User: A tryptophan sits just ahead of the two closely spaced cysteines in this target, a bacterial thioredoxin family protein. I have a 63-residue minibinder for the surface around it.

The target is: MKTFKLFLTLSLALFLTNSLSAQKIYNPSADAKQDITEAVAKAKKEGKHVLIQVGGNWCPWCIKMHKYLHSQEEINKLMRDNYVFIEVNYSKENKNKEVLKNLGYPQRFGFPVMLVLNANGERIHTQNTGNLEKDKAYDFDRVKSFLFNWRPDALNPANYK

The starting binder is: QMTELERARQRYQQLRRAALENGDEEFDVPEEFMNQIAENQGGEFNEDDLEIYRELQREAQQQ

Backbone model:
Amino acid sequence: MKTFKLFLTLSLALFLTNSLSAQKIYNPSADAKQDITEAVAKAKKEGKHVLIQVGGNWCPWCIKMHKYLHSQEEINKLMRDNYVFIEVNYSKENKNKEVLKNLGYPQRFGFPVMLVLNANGERIHTQNTGNLEKDKAYDFDRVKSFLFNWRPDALNPANYK
Amino acid sequence: QMTELERARQRYQQLRRAALENGDEEFDVPEEFMNQIAENQGGEFNEDDLEIYRELQREAQQQ
Repeated sequence: MKTFKLFLTLSLALFLTNSLSAQKIYNPSADAKQDITEAVAKAKKEGKHVLIQVGGNWCPWCIKMHKYLHSQEEINKLMRDNYVFIEVNYSKENKNKEVLKNLGYPQRFGFPVMLVLNANGERIHTQNTGNLEKDKAYDFDRVKSFLFNWRPDALNPANYK
Repeated sequence: QMTELERARQRYQQLRRAALENGDEEFDVPEEFMNQIAENQGGEFNEDDLEIYRELQREAQQQ
């Protein structure tokens, strides 16, 4: 038996571990117009609003917001119960200029910026996420208040007398 | 702190000037600056980059 086969198995194992690199949050190649159309339809079916996070993989606060929404149990539940969440890319590869024009130029607030669409696809809010920060982090009460106040039930007339 | 933010502002102004001289209407100076930081750091950001991005964003919005 020769020992030369051992080196091939070690090389293959190293290659496989390197192929499991970190995934990107935003997809510059996504069809954002189609994604919004599908999100609005799903929001209508499920009695939700659409929550859009505009930004890019180049944006440290965009990455931090995505992780925050998915790691904070109470925030994540509030988001999933009331919103269909999508990302819309803004980067040198694709600035989504026509999509962002139709969303009312939300990039004017910097990134990330969030939009809330109702179940009819109408833009009802644009959120400057800089206003949700405290120190070098997103503030729990500010983020919770934003998501809570723009949920579908917050606009239910039966709650106001 | 001050010296790191001061270097970031100076580099931002260099990139902005170069973009204007080249007529690059699609160039986003804060994005390009953050891309260069990420490239120098293996594709990742640290906590200081959070403050740097917000400072550059404020600078860009004052134009």

How do they meet?

Reply: Every structure and binding effect here is inferred by computation, not observed. That tryptophan is target W58, which forms a nonpolar patch with P60 and W61. Nearby, target residues R108 to F111 offer backbone groups for hydrogen bonds. The binder covers this surface with helix 2, helix 3 and the loop between them. Each step makes one or more swaps in the incumbent, the best design so far.

User: What do F45P in the loop and E47S, E51Q and Q61V in helix 3 do together?

Reply: Predicted affinity decreases sharply, and no reliable pose emerges. Binder F45 normally rests on target W58, P60 and I63, while binder Q61 hydrogen-bonds to the backbone of target R108. The glutamates only graze target K136. Losing the ring or the amide could matter, but this step cannot separate them.

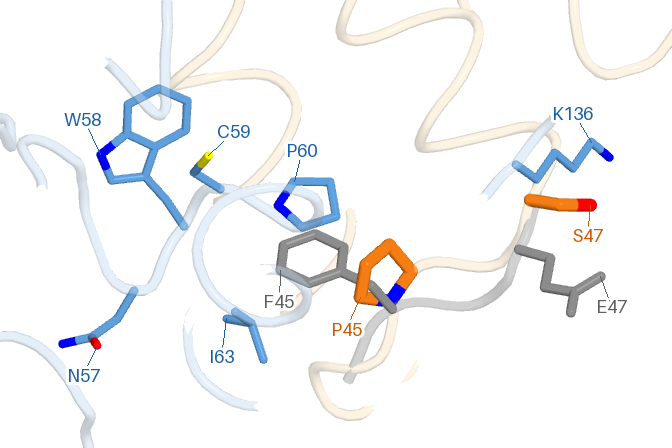
F45P and E47S overlaid on the earlier pose near target W58, P60, I63 and K136, with old side chains gray, new ones orange and target residues blue. These views use one predicted model apiece and draw its polar contacts as dashes; the text goes by what most predictions agree on, which may be fewer bonds.

User: What about N35H, D49S, E51G and R54E?

Reply: There is a large decrease in predicted affinity, with the binder's placement uncertain. In the incumbent, R54 lies against target W61, bonds to the F111 backbone and pairs with E133. Reversing its charge plausibly repels that glutamate, though the other swaps, at positions that hardly reach the target, may contribute.

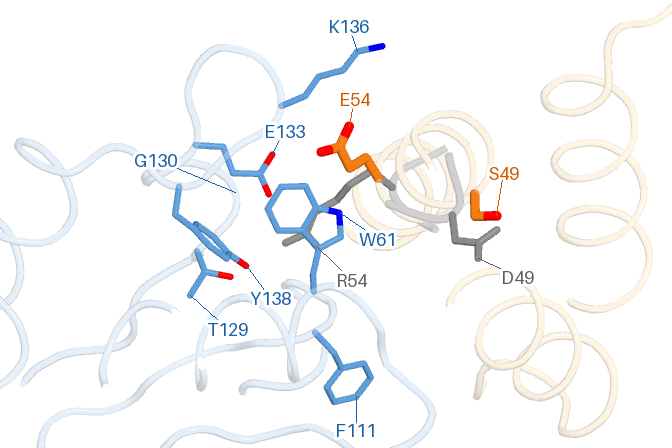
R54E and D49S, with target W61, F111 and E133.

User: And E26I, N35D, D48L and D49G?

Reply: Predicted affinity again decreases greatly, without a trustworthy pose. The swaps remove the charges that pair binder E26 with target K97 and binder D48 with target K136. Glycine may also loosen helix 3, so no single swap can be blamed.

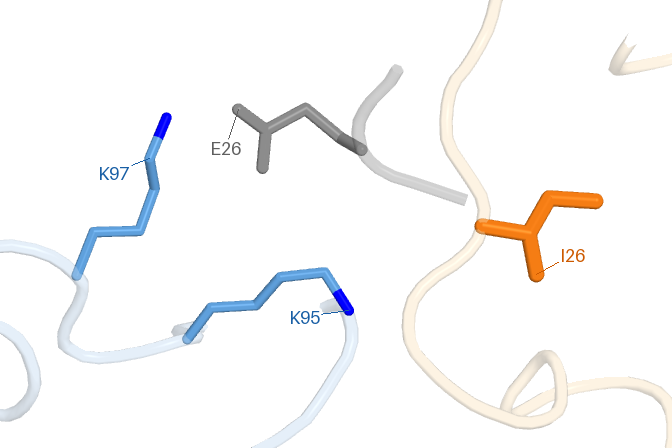
E26I overlaid on the earlier pose, beside target K95 and K97.

User: What does Q57L do alone, in helix 3?

Reply: It decreases predicted affinity steeply and leaves the pose unresolved. Binder Q57 sits on target G110 and hydrogen-bonds to the F109 backbone. Leucine's side chain cannot make that bond, suggesting that this stretch of backbone needs a polar partner.

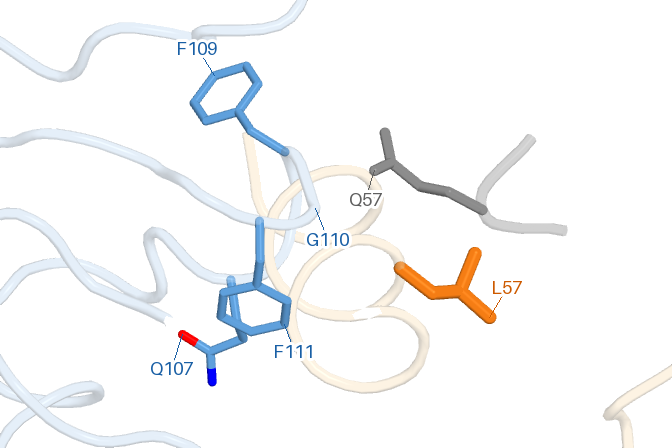
Q57L overlaid on the earlier pose, near target F109, G110 and F111.

User: And Y53Q, a turn earlier?

Reply: Predicted affinity is essentially unchanged, so the starting design remains the incumbent. The tyrosine contacts target W58, P60, W61 and F111 and bonds to the F111 backbone. Glutamine gives up the packing on W58 and F111, but keeps that bond and adds one to the W61 backbone, perhaps an even trade.

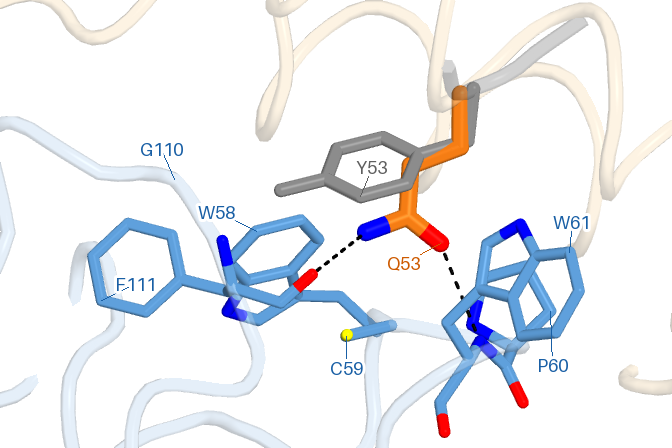
Y53Q among target W58, P60, W61 and F111.

User: Suppose Y53Q comes with V29I, L56I and Q57E.

Reply: Predicted affinity increases, and all four swaps enter the incumbent. Binder Q53 bonds to the backbone of target W61 and F111, and binder E57 bonds to target F111 in place of F109. Binder positions 29 and 56 have no lasting target contact before or after. Y53Q is neutral alone, and the contacts do not reveal the source of the gain.

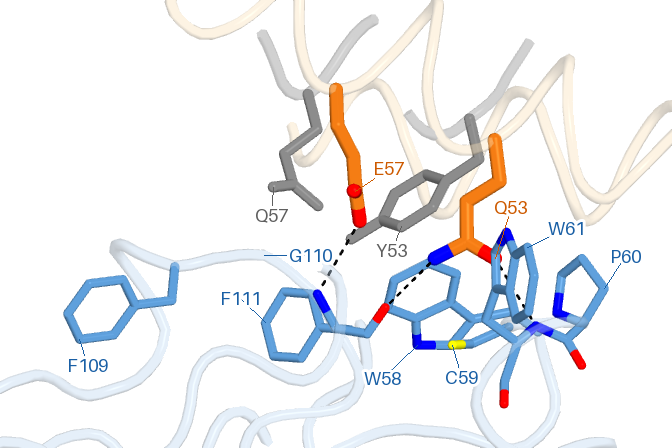
Y53Q and Q57E, with target W61, F109, G110 and F111.

User: How does D49M fare, near the start of helix 3?

Reply: A large decrease in predicted affinity follows. Either side chain merely brushes target P60, but binder D48 loses its salt bridge to target K136, and binder Q53 comes off target P60. Aspartate often stabilizes a helix's first turn, so its role may be to hold the binder's shape.

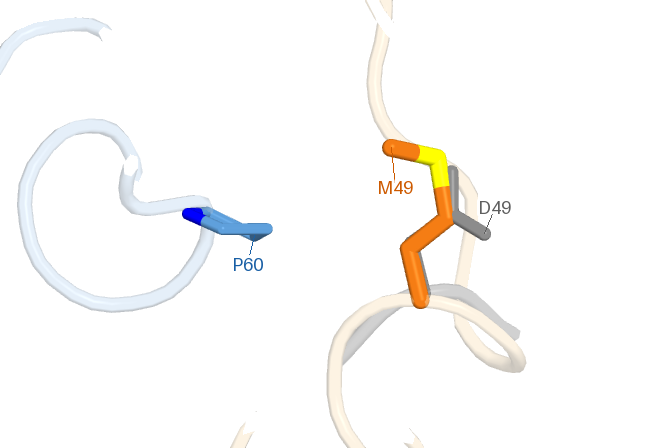
D49M beside target P60.

User: What about E31F, in helix 2?

Reply: Predicted affinity increases greatly, making this the incumbent. The glutamate lies on target W58, S91 and K92 and bonds to the K92 backbone, but sits near the like charge of target E93. Phenylalanine gives up the bond and extends the packing to target Y90 and K95. It probably relieves repulsion while fitting among aromatic rings and the nonpolar stems of lysines.

Elsewhere, binder F27, D28 and N35 gain contacts with target Q107, K95 and W58, respectively. Binder E26 loses a hydrogen bond, and binder E32 and D48 lose salt bridges.

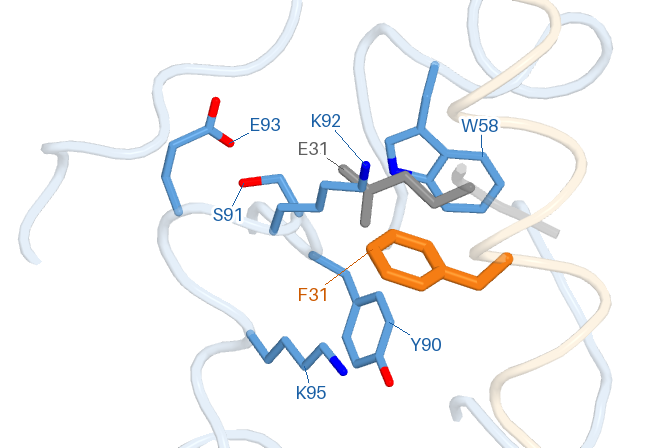
E31F among target W58, Y90, S91, K92, E93 and K95.

User: What happens with F31W, E39K, R54Y and E57D?

Reply: Predicted affinity decreases heavily, and the binder cannot be placed with confidence. The swaps remove the charge pairing of binder E39 with target K92 and of binder R54 with target E133. They also enlarge the ring at 31 and shorten the side chain reaching target F111. Any of these could be costly.

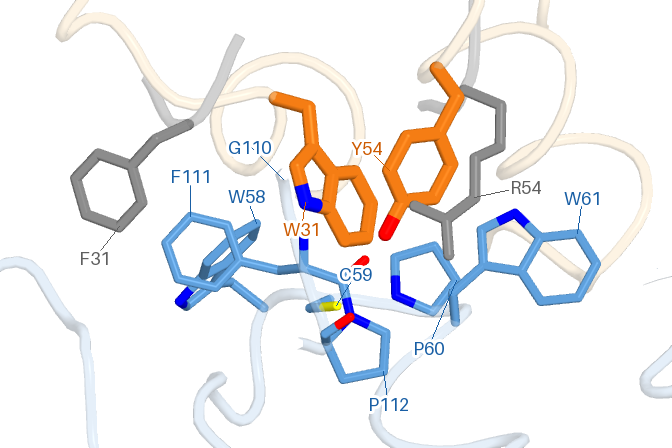
R54Y and F31W overlaid on the earlier pose, near target W58, W61 and F111.

User: And E32D, in helix 2?

Reply: The result is a large decrease in predicted affinity. Binder E32 has no persistent target contact in the incumbent, whereas aspartate forms a salt bridge with target K92. However, binder F27, D28 and N35 lose contacts with target Q107, Y90 and K92, respectively. The new pair may come at the expense of how helix 2 sits.

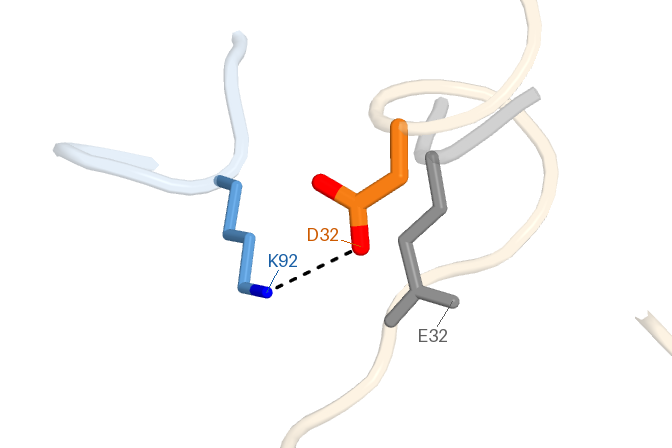
E32D beside target K92, with the old binder overlaid on the new pose.

User: What about the same shortening in helix 3, E47D?

Reply: Predicted affinity holds about level, and the incumbent stays. The aspartate touches target K136 where the glutamate has no steady partner, but this contact seems to add little.

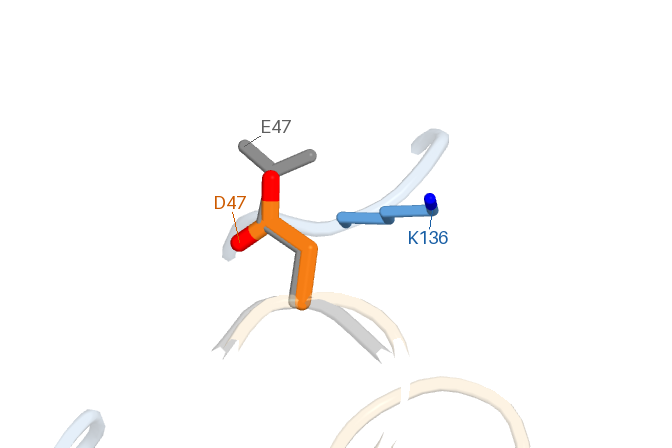
E47D beside target K136.

User: What does D49S do by itself?

Reply: It sharply decreases predicted affinity. Serine settles against target P60, yet binder E39, R54 and Q61 lose contacts with target K92, E133 and F109, respectively. As with methionine, the losses lie elsewhere, consistent with a structural role for the aspartate.

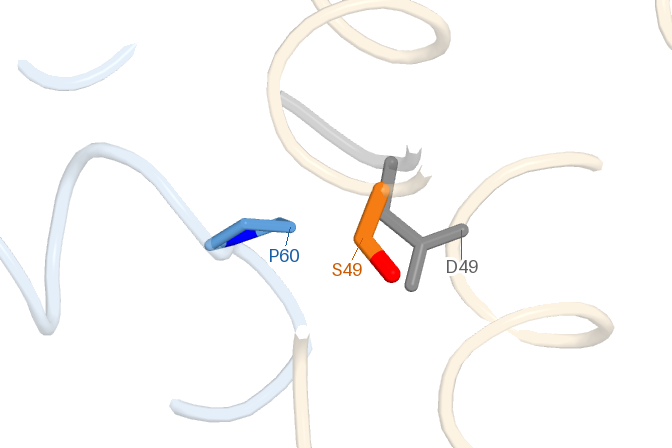
D49S beside target P60.

User: And A38L, in helix 2?

Reply: Predicted affinity decreases by a wide margin. Both side chains touch target W58, while binder Q61 loses its packing on target F109. Leucine's bulk may shift the binder, though the local contacts do not establish that.

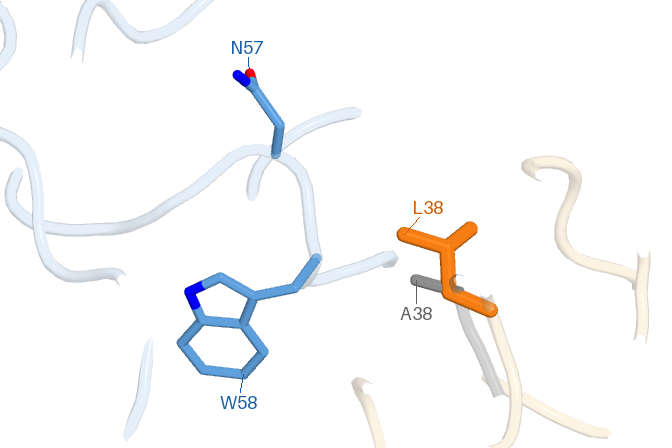
A38L next to target N57 and W58.

User: How does F31I compare with the incumbent?

Reply: Predicted affinity decreases. Isoleucine still meets target W58, Y90 and S91 but misses K92 and K95. Binder F27, D28 and N35 also lose contacts, while binder E47 and Q53 gain some. Being nonpolar seems only part of the job here, with the ring's reach and flat face likely helping.

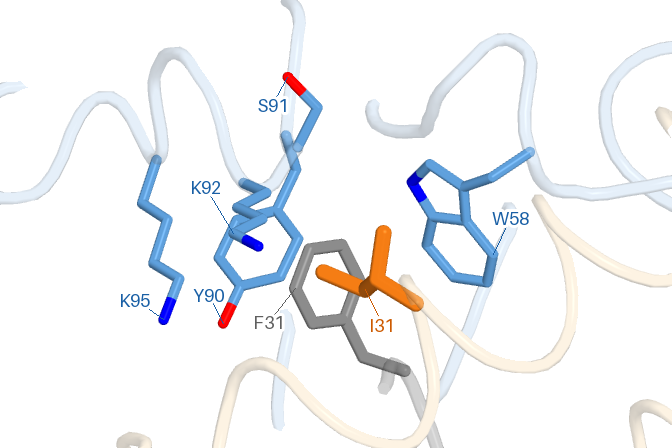
F31I among target W58, Y90, S91, K92 and K95.

User: What about F45V in the loop?

Reply: This step brings a large decrease in predicted affinity. Valine keeps target P60 and I63 but no longer reaches W58, and the binder also loses contacts with target Q107, F109 and G110. The smaller side chain probably covers the nonpolar patch less well.

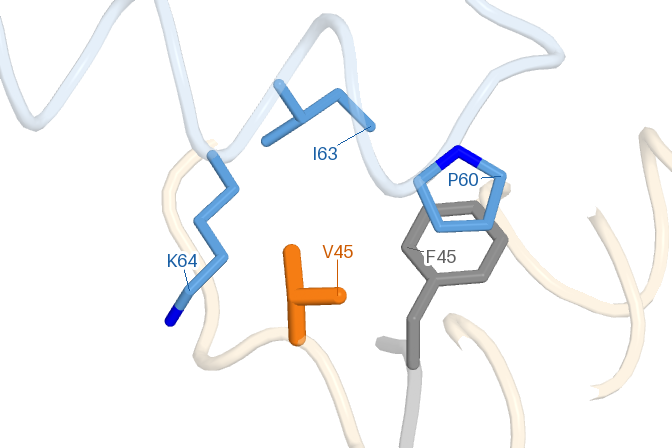
F45V near target P60, I63 and K64, with the old binder overlaid on the new pose.

User: And M34R, in helix 2?

Reply: Predicted affinity decreases drastically, with no dependable pose. Binder M34 lies against target W58 and P60, where a charged group would likely be costly to bury.

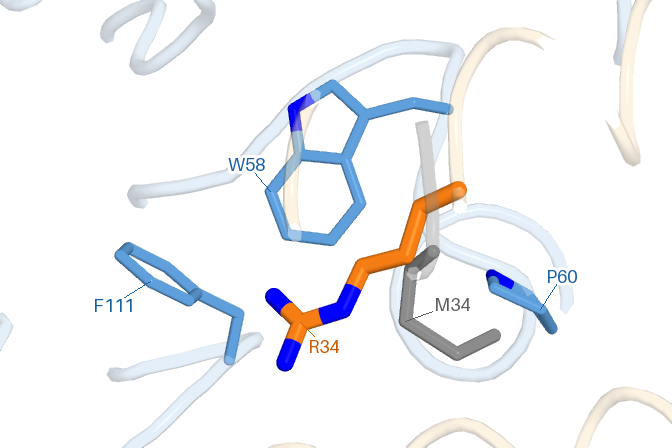
M34R with target W58, P60 and F111.

User: What if E57Q restores the original glutamine?

Reply: Predicted affinity increases, and the swap joins the incumbent. Both side chains rest on target G110 and bond to the F111 backbone. Elsewhere, binder R58 gains a salt bridge to target E133 and binder Q61 a hydrogen bond to target N128, while binder N35 leaves target W58 and binder R54 loses its bond to target F111. An amide, able to both donate and accept hydrogen bonds, may suit this backbone better. The result also casts doubt on Q57E as the source of the earlier gain.

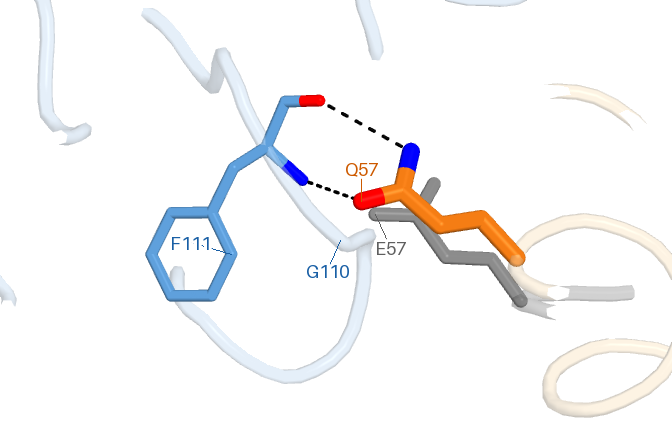
E57Q beside target G110 and F111.

User: How does F45V fare in this background?

Reply: It decreases predicted affinity, so phenylalanine stays. Valine now reaches target W58 as well as P60 and I63, and binder E32 and D49 gain contacts. But binder Q53, R58 and Q61 lose theirs with target P60, E133 and N128, respectively. Touching the same residues apparently does not replace the larger ring.

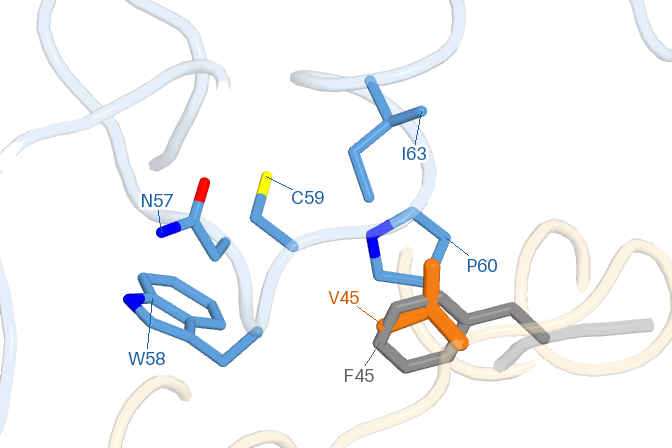
F45V with target W58, P60 and I63.

User: Which design comes out best overall?

Reply: The one carrying V29I, E31F, Y53Q and L56I. It shows a large increase in predicted affinity over the start, and its interface is modelled with confidence.

Its sequence is: QMTELERARQRYQQLRRAALENGDEEFDIPFEFMNQIAENQGGEFNEDDLEIQREIQREAQQQ

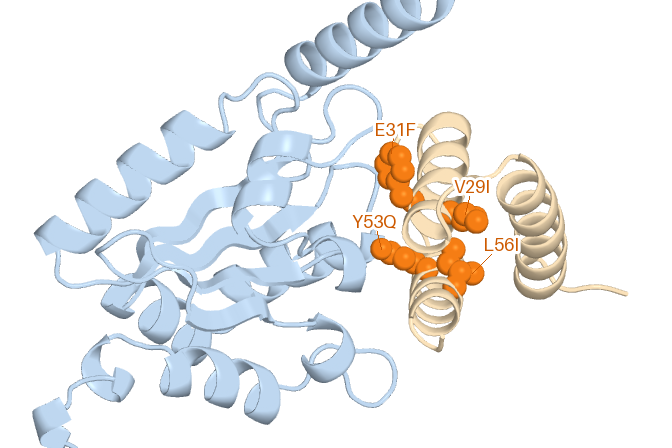
The whole final complex, with the target pale blue, the binder pale orange and side chains that differ from the start as orange spheres.

User: So what does this target want from a binder?

Reply: The predictions favor nonpolar cover over target W58, P60 and W61, supplied by binder F31, M34, A38, F45 and L50. Phenylalanine at 31 is the clearest single gain, while the case for L50 rests on contacts alone.

Along the target backbone they favor polar partners: glutamine at binder position 57, and glutamine or tyrosine at 53. Binder Q61 bonds there too. Around this core, binder D28 and E39 pair with target K95 and K92, and binder R54 and R58 with target E133, though no single swap isolates these contacts.

On the binder, the predictions argue against arginine at 34, extra bulk at 38, smaller branched side chains at 31 or 45, and leucine at 57. They also favor keeping E32 and D49, which scarcely meet the target, so a swap is best judged across the whole interface even when it adds a contact of its own.